Student: The target is a Toprim domain-containing protein, with this sequence: MVYVSKERRASDFQKIWDDLRSLRFPIVVEGKRDTIALRRLGIEGDIIEINDGKSVLSTVERISQKFGRSSQFIILMDWDKTGNKLAKQLISYGEACDLIPNDKIRVSLSKFTAKEISCVEELPTFVFGLGHKDLFL

The starting minibinder is: SKNRKQLKKILKKLIKIYRKVKKKKDDGDDDVKKEAEKELKDIEAALQNIVDKIGSDDPDIKDLVDEVFDLIEKVMKLLKQ

In silico complex, binder last:
Amino acid sequence: MVYVSKERRASDFQKIWDDLRSLRFPIVVEGKRDTIALRRLGIEGDIIEINDGKSVLSTVERISQKFGRSSQFIILMDWDKTGNKLAKQLISYGEACDLIPNDKIRVSLSKFTAKEISCVEELPTFVFGLGHKDLFL
Amino acid sequence: SKNRKQLKKILKKLIKIYRKVKKKKDDGDDDVKKEAEKELKDIEAALQNIVDKIGSDDPDIKDLVDEVFDLIEKVMKLLKQ
Repeated sequence: MVYVSKERRASDFQKIWDDLRSLRFPIVVEGKRDTIALRRLGIEGDIIEINDGKSVLSTVERISQKFGRSSQFIILMDWDKTGNKLAKQLISYGEACDLIPNDKIRVSLSKFTAKEISCVEELPTFVFGLGHKDLFL
Repeated sequence: SKNRKQLKKILKKLIKIYRKVKKKKDDGDDDVKKEAEKELKDIEAALQNIVDKIGSDDPDIKDLVDEVFDLIEKVMKLLKQ
């Protein structure tokens, strides 16, 4: 059995994060606290919150209107039962509205959720608690 | 799968109808707005059921498909007013 070192976990996480930052597509999150968390970690682009009192379809329609047909959006829902359901909804509605939903980053980050994080809001605490603050800043 | 493909087609069709009902609501008088609002709620529930079935292993979609087409027929009567 091979344990992943703290340095390798940080490197693996950094690679996923670099992928996220390199994609200049809108990011869809659950709420304002997720937006704050992503901003603390240096995400500067468009962030769209689905907890705004409107339906998930309404959110996808807004993405389509603002960014146009065939546009990609990145799904960053929490890694719990509710977040998994919302991600499936965003994928299905996104495809039906001729958009390109991207759940790959969220899935890649899920390897860290079993023991350490369950929501996007927790990302800064996770990153800072591992002593890898300098890797992102 | 074959069932997921069928449900995705139905989802796309129902979203197009949803848009037409929203436009009917926006353009209509108070009576039309009220009726359209009821239909939008029914369509939203159906959309959710379709999305849930797309994500499940359930091979039996016949009852859902029948219910959605019955809803579409009812809604088309509103759109013709």

Tutor: Every structure and binding effect discussed here is a computational prediction, not a measurement.

Student: In the binder's first helix, R19 forms a salt bridge with target E61, while I54 in the second grazes target S92. How does R19G/I54D affect the bound state?

Tutor: It is predicted to be destabilised. G19 loses the bridge, and D54 hydrogen-bonds to S92 but brings negative charge near target E95. Either replacement could be responsible.

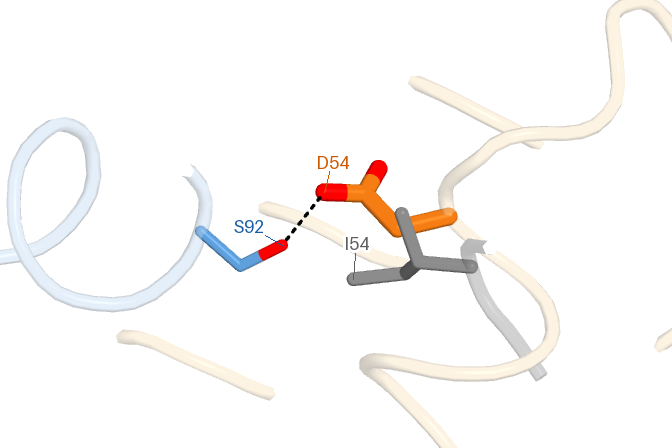
I54D beside target S92, with the old side chain gray, the new one orange and target residues blue. Each close-up shows one of several predicted models, with close polar atoms joined by dashes; only those that persist from model to model count as bonds in the text.

Student: Binder I15, in the first helix, packs against target L57 and Y93, and L47, in the second, against Y93. If we make I15A/L47I, do we lose affinity?

Tutor: Yes, predicted affinity falls. A15 touches Y93 and A96, and I47 reaches L57 and Y93, but the salt bridges to target E95 and E61 disappear. Shrinking residue 15 may unsettle the fit.

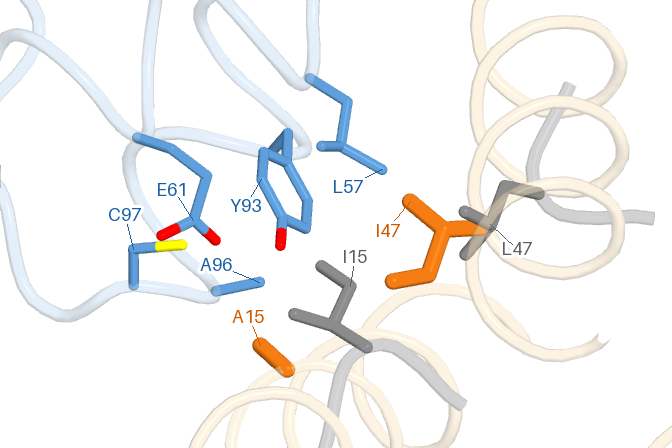
I15A/L47I with target L57, Y93 and A96.

Student: The binder's first helix rests L11 on target S92 and A96. Does L11K/I54M, which also changes that light contact with S92, make it stickier?

Tutor: No, far less sticky in the prediction, and no reliable bound arrangement emerges. Burying lysine's charge could be costly, though M54 may contribute.

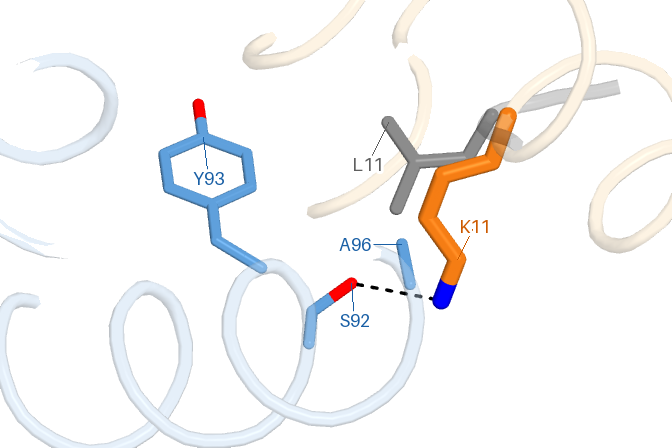
L11K with target S92, Y93 and A96.

Student: Next to L11, binder K12 forms a salt bridge with target D98. What's L11W/K12M likely to do to binding?

Tutor: Likely diminish it greatly; the binder cannot be placed with confidence. Tryptophan may be too bulky against the target helix, and methionine has no charge to pair with D98.

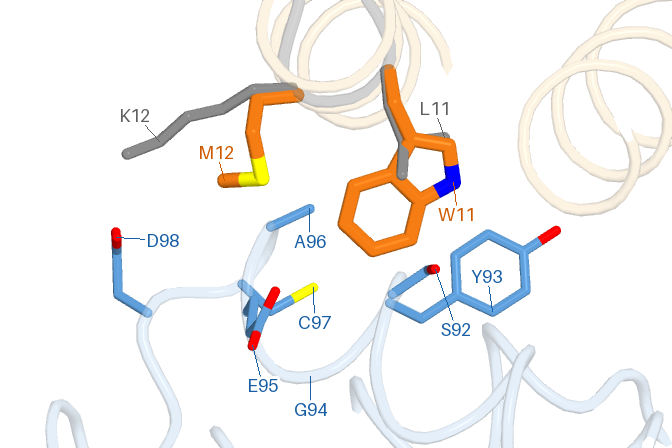
L11W/K12M overlaid on the parent's pose, near target S92, A96 and D98.

Student: Binder Y18, in the first helix, packs against target L57. Is my colleague right that Y18R binds more poorly than the parent sequence?

Tutor: No, it is predicted to bind more strongly. R18 still lies against L57, and adds hydrogen bonds to target S55 and S58 and a salt bridge with E61. Arginine's long stem and charged tip seem to suit a hydrophobic spot with polar surroundings. This variant becomes the parent sequence.

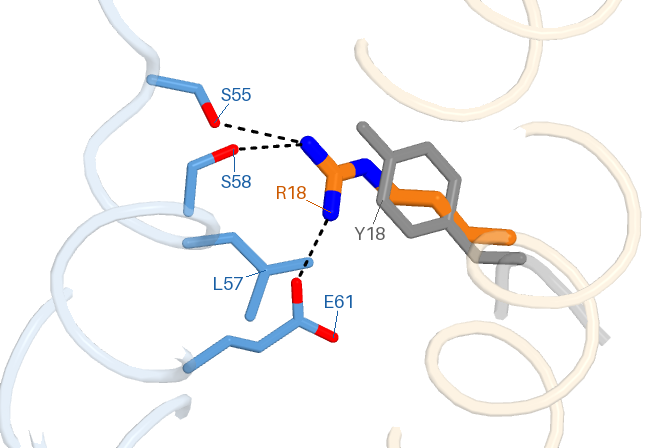
Y18R with target S55, L57, S58 and E61.

Student: In the first helix, binder K8 pairs with target E95, and I15 leans on L57. Is K8L/I15L predicted to be the better binder?

Tutor: No, predicted far worse, with no trustworthy docking. Leucine at 8 cannot form the salt bridge, and leucine at 15 is shaped differently from isoleucine, but their effects cannot be separated.

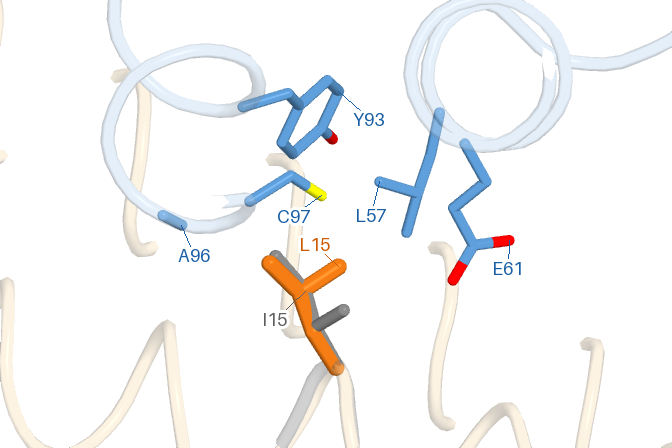
I15L overlaid on the parent's pose, near target L57, Y93 and A96.

Student: Binder Q48, in the second helix, hydrogen-bonds to target Q89. How would you characterise the impact of Q48A on the bound state?

Tutor: The modelled stability is essentially unaltered. A48 merely brushes target Y93, so the hydrogen bond seems dispensable, perhaps because water serves as well. The parent sequence keeps Q48.

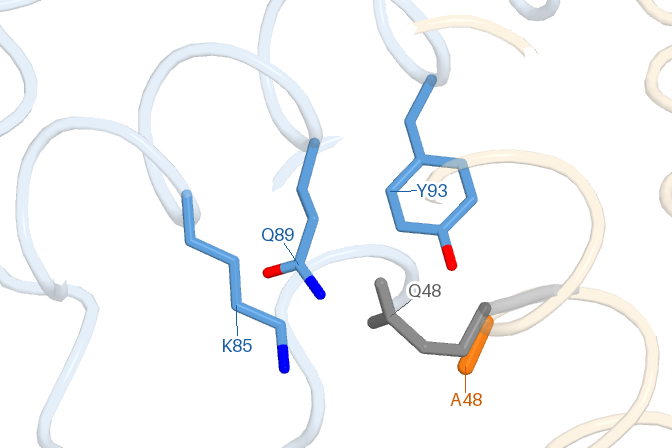
Q48A with target Q89 and Y93.

Student: Binder E44, in the same helix, just reaches target S55. Does E44Y cost us affinity?

Tutor: Yes, computed affinity falls sharply. Y44 finds no lasting partner, binder L47 loses target Y93, and Q48 and V51 lose target Q89, which meets binder E67 instead. The binder appears to shift, though the contacts don't explain why.

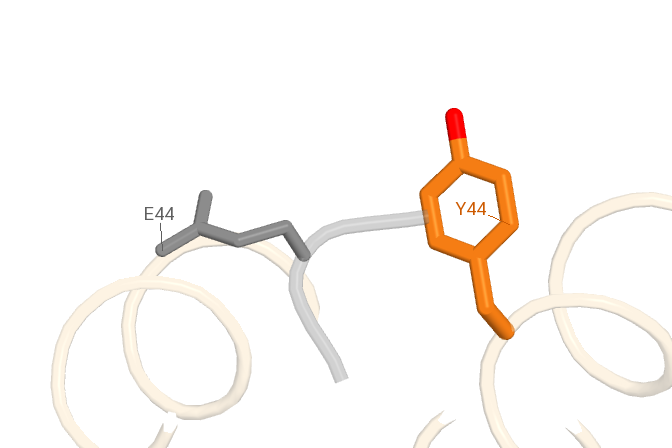
E44Y, with the parent overlaid on the variant's pose and no target residue close enough to draw.

Student: Also in the second helix, binder L47 packs against target Y93, while G55 has no steady partner. Does L47S/G55N make the binder stickier?

Tutor: Yes, it is predicted to be stickier. S47 only skims target L57 and Y93, but N55 hydrogen-bonds to S92. Binder I15 gains target A96 and C97, while L11 loses S92 and Y93, and R18 its bond to S58. The new hydrogen bond, a resettled fit or replacing a helix-weakening glycine could each help. Both replacements join Y18R in the parent sequence.

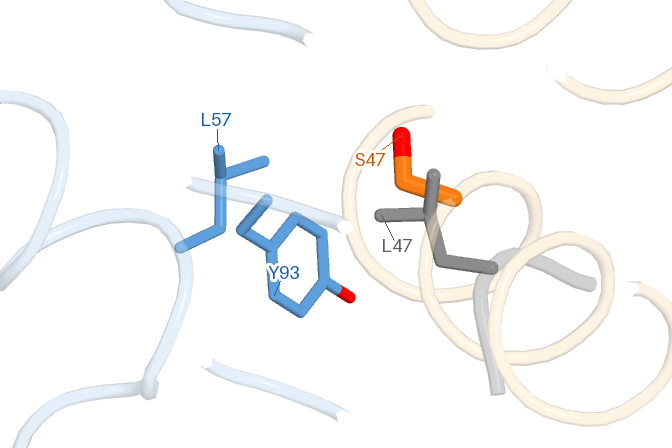
L47S with target L57 and Y93.

Student: Binder I15 now sits against target L57, A96 and C97. What's I15A alone likely to do?

Tutor: Likely weaken binding. A15 loses L57 and hardly reaches the other two, and binder N55 loses its bond to S92. L11 regains S92 and Y93, but alanine seems too small to fill this hydrophobic patch.

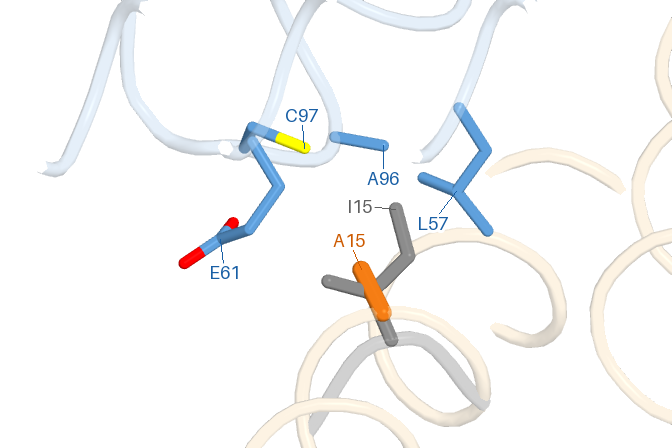
I15A with target L57, A96 and C97.

Student: Binder L11 and K12 both touch target A96, and K12 still pairs with D98. My colleague thinks L11Y/K12E binds more poorly than the parent sequence. Is that so?

Tutor: The prediction agrees, by a wide margin, and offers no dependable complex. Tyrosine may crowd the site, and glutamate would be expected to repel D98.

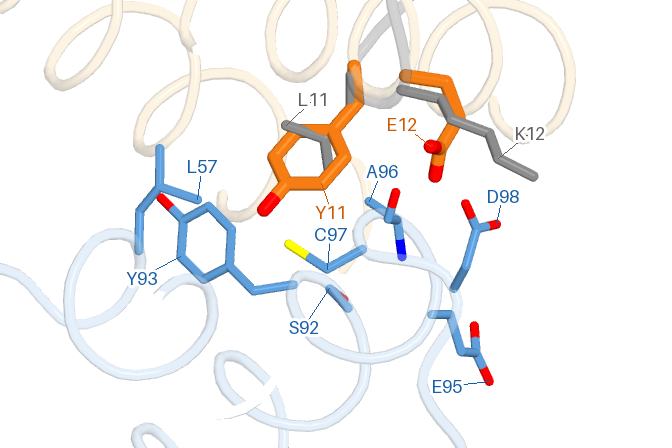
L11Y/K12E overlaid on the parent's pose, near target S92, A96 and D98.

Student: Binder A46, in the second helix, has no regular contact with the target. Is A46V predicted to bind better?

Tutor: No, predicted comparable. Valine stays clear of the target too, which probably explains it. The parent sequence stands.

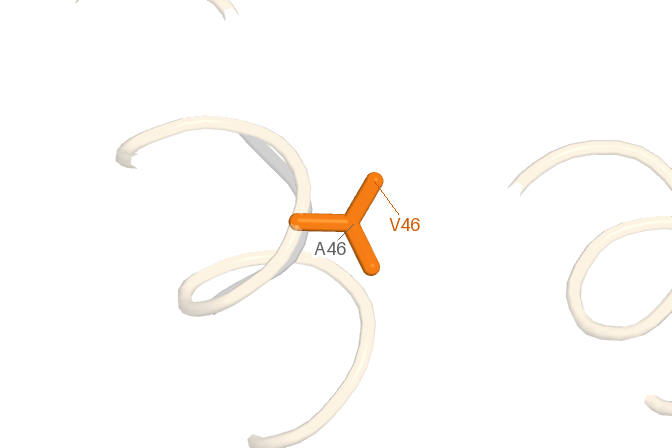
A46V, with no target residue close enough to draw.

Student: Q6, in the binder's first helix, has no target partner, whereas I15 has L57, A96 and C97. What does Q6E/I15A do to the bound state?

Tutor: It is destabilised in the model. E6 makes no steady contact, A15 keeps only A96, and N55 again loses S92. This resembles I15A alone, so the lost packing is the likelier cause.

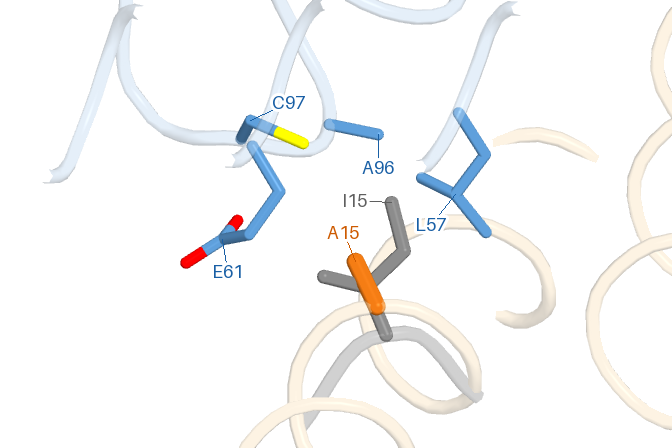
I15A with target L57, E61, A96 and C97.

Student: Binder L11 touches target A96, and R19 both packs and pairs with E61. If we make L11I/R19E, do we lose affinity?

Tutor: Yes, affinity is expected to fall. I11 packs against Y93 and A96, but E19 loses E61, which pairs with binder R18 and K22 instead. Both variants that remove R19 fare worse, suggesting its charge matters, though each carries a second replacement.

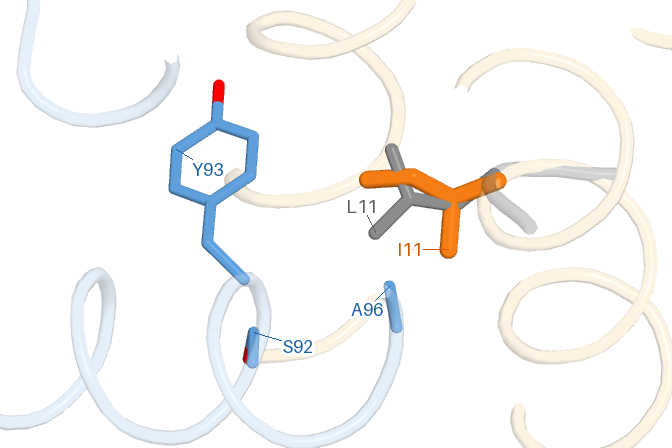
L11I with target S92, Y93 and A96.

Student: In the current parent sequence, binder Q48 hydrogen-bonds to target Y93, including through backbone. Does Q48A make this version stickier?

Tutor: No, the prediction is about equally sticky. A48 retains the backbone hydrogen bond, so the glutamine side chain again seems to add little. The replacement is not kept.

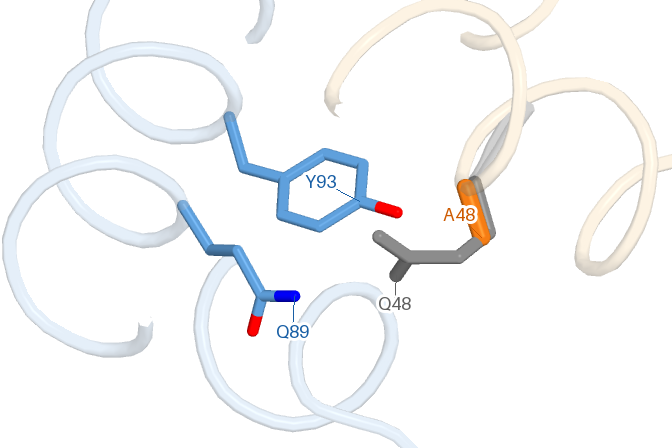
Q48A with target Q89 and Y93.

Student: Binder D26, in the first helix, doesn't engage the target. What's D26A likely to do to binding?

Tutor: Likely nothing. Alanine makes no lasting contact either, so this charge appears irrelevant to the interface. D26 stays.

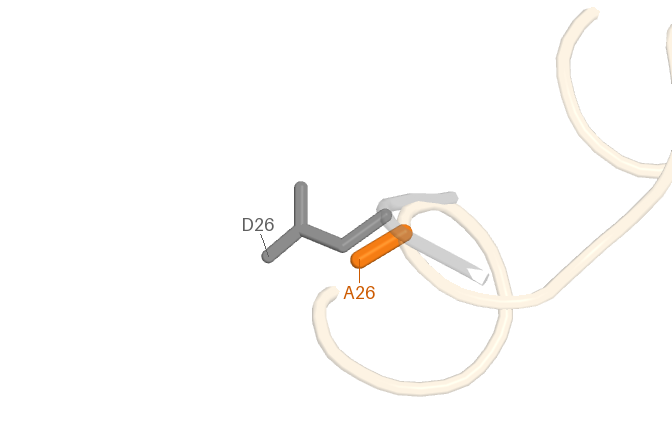
D26A, with no target residue close enough to draw.

Student: Binder L64, in the third helix, also lacks a target partner. Would my colleague be right to expect poorer binding from L64I?

Tutor: No, predicted binding is comparable. I64 stays off the target, and although binder L11 picks up target Y93, that brings no clear benefit. The parent sequence is unchanged.

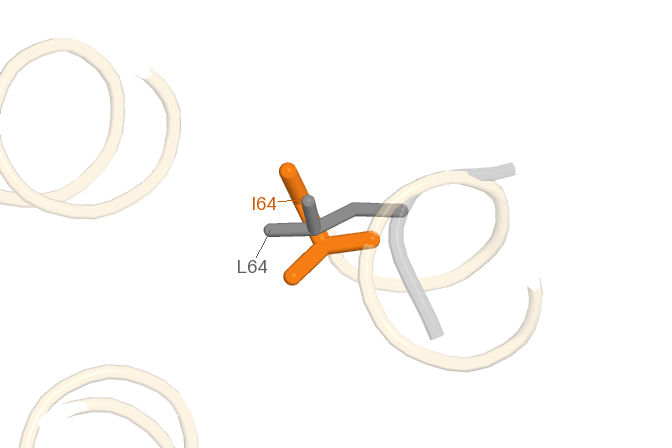
L64I, with no target residue close enough to draw.

Student: Which design comes out best?

Tutor: The one carrying Y18R/L47S/G55N, predicted to bind far better than the starting design, with a confidently modelled interface. Its sequence is: SKNRKQLKKILKKLIKIRRKVKKKKDDGDDDVKKEAEKELKDIEAASQNIVDKINSDDPDIKDLVDEVFDLIEKVMKLLKQ

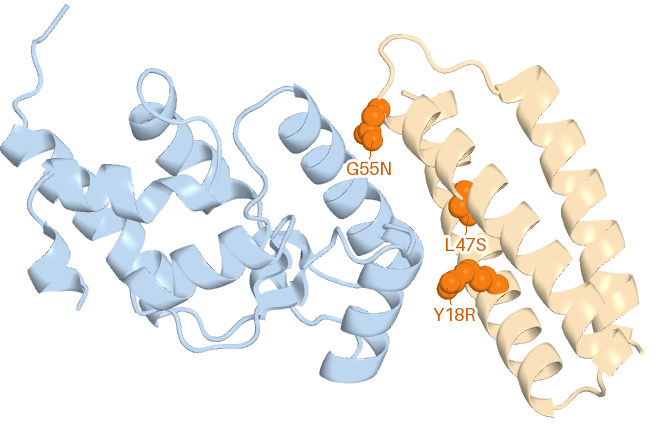
The final complex, with the target pale blue, the binder pale orange and the side chains that differ from the start as orange spheres.

Student: So what does this target want from a binder?

Tutor: The predictions favor a hydrophobic centre with positive charges around it. On the binder's first helix, that means isoleucine at 15 against target L57, A96 and C97, and leucine at 11 against A96. Alongside them, K12 pairs with target D98 and R19 with E61. Arginine is favored over tyrosine at 18, although only its packing on L57 persists in the final model.

On the second helix, V51 covers target Q89, S92 and Y93, though no variant tests it, and E44 hydrogen-bonds to target S55. Serine at 47 and asparagine at 55 are favored as a pair, with the asparagine bonding to S92. Position 48 tolerates alanine, and the replacements at 26, 46 and 64 make little difference.

The clearest things to avoid are alanine at 15 and tyrosine at 44. The predictions also disfavor charged or aromatic residues at 11 and removing the positive charge at 8, 12 or 19, but that evidence comes only from paired replacements.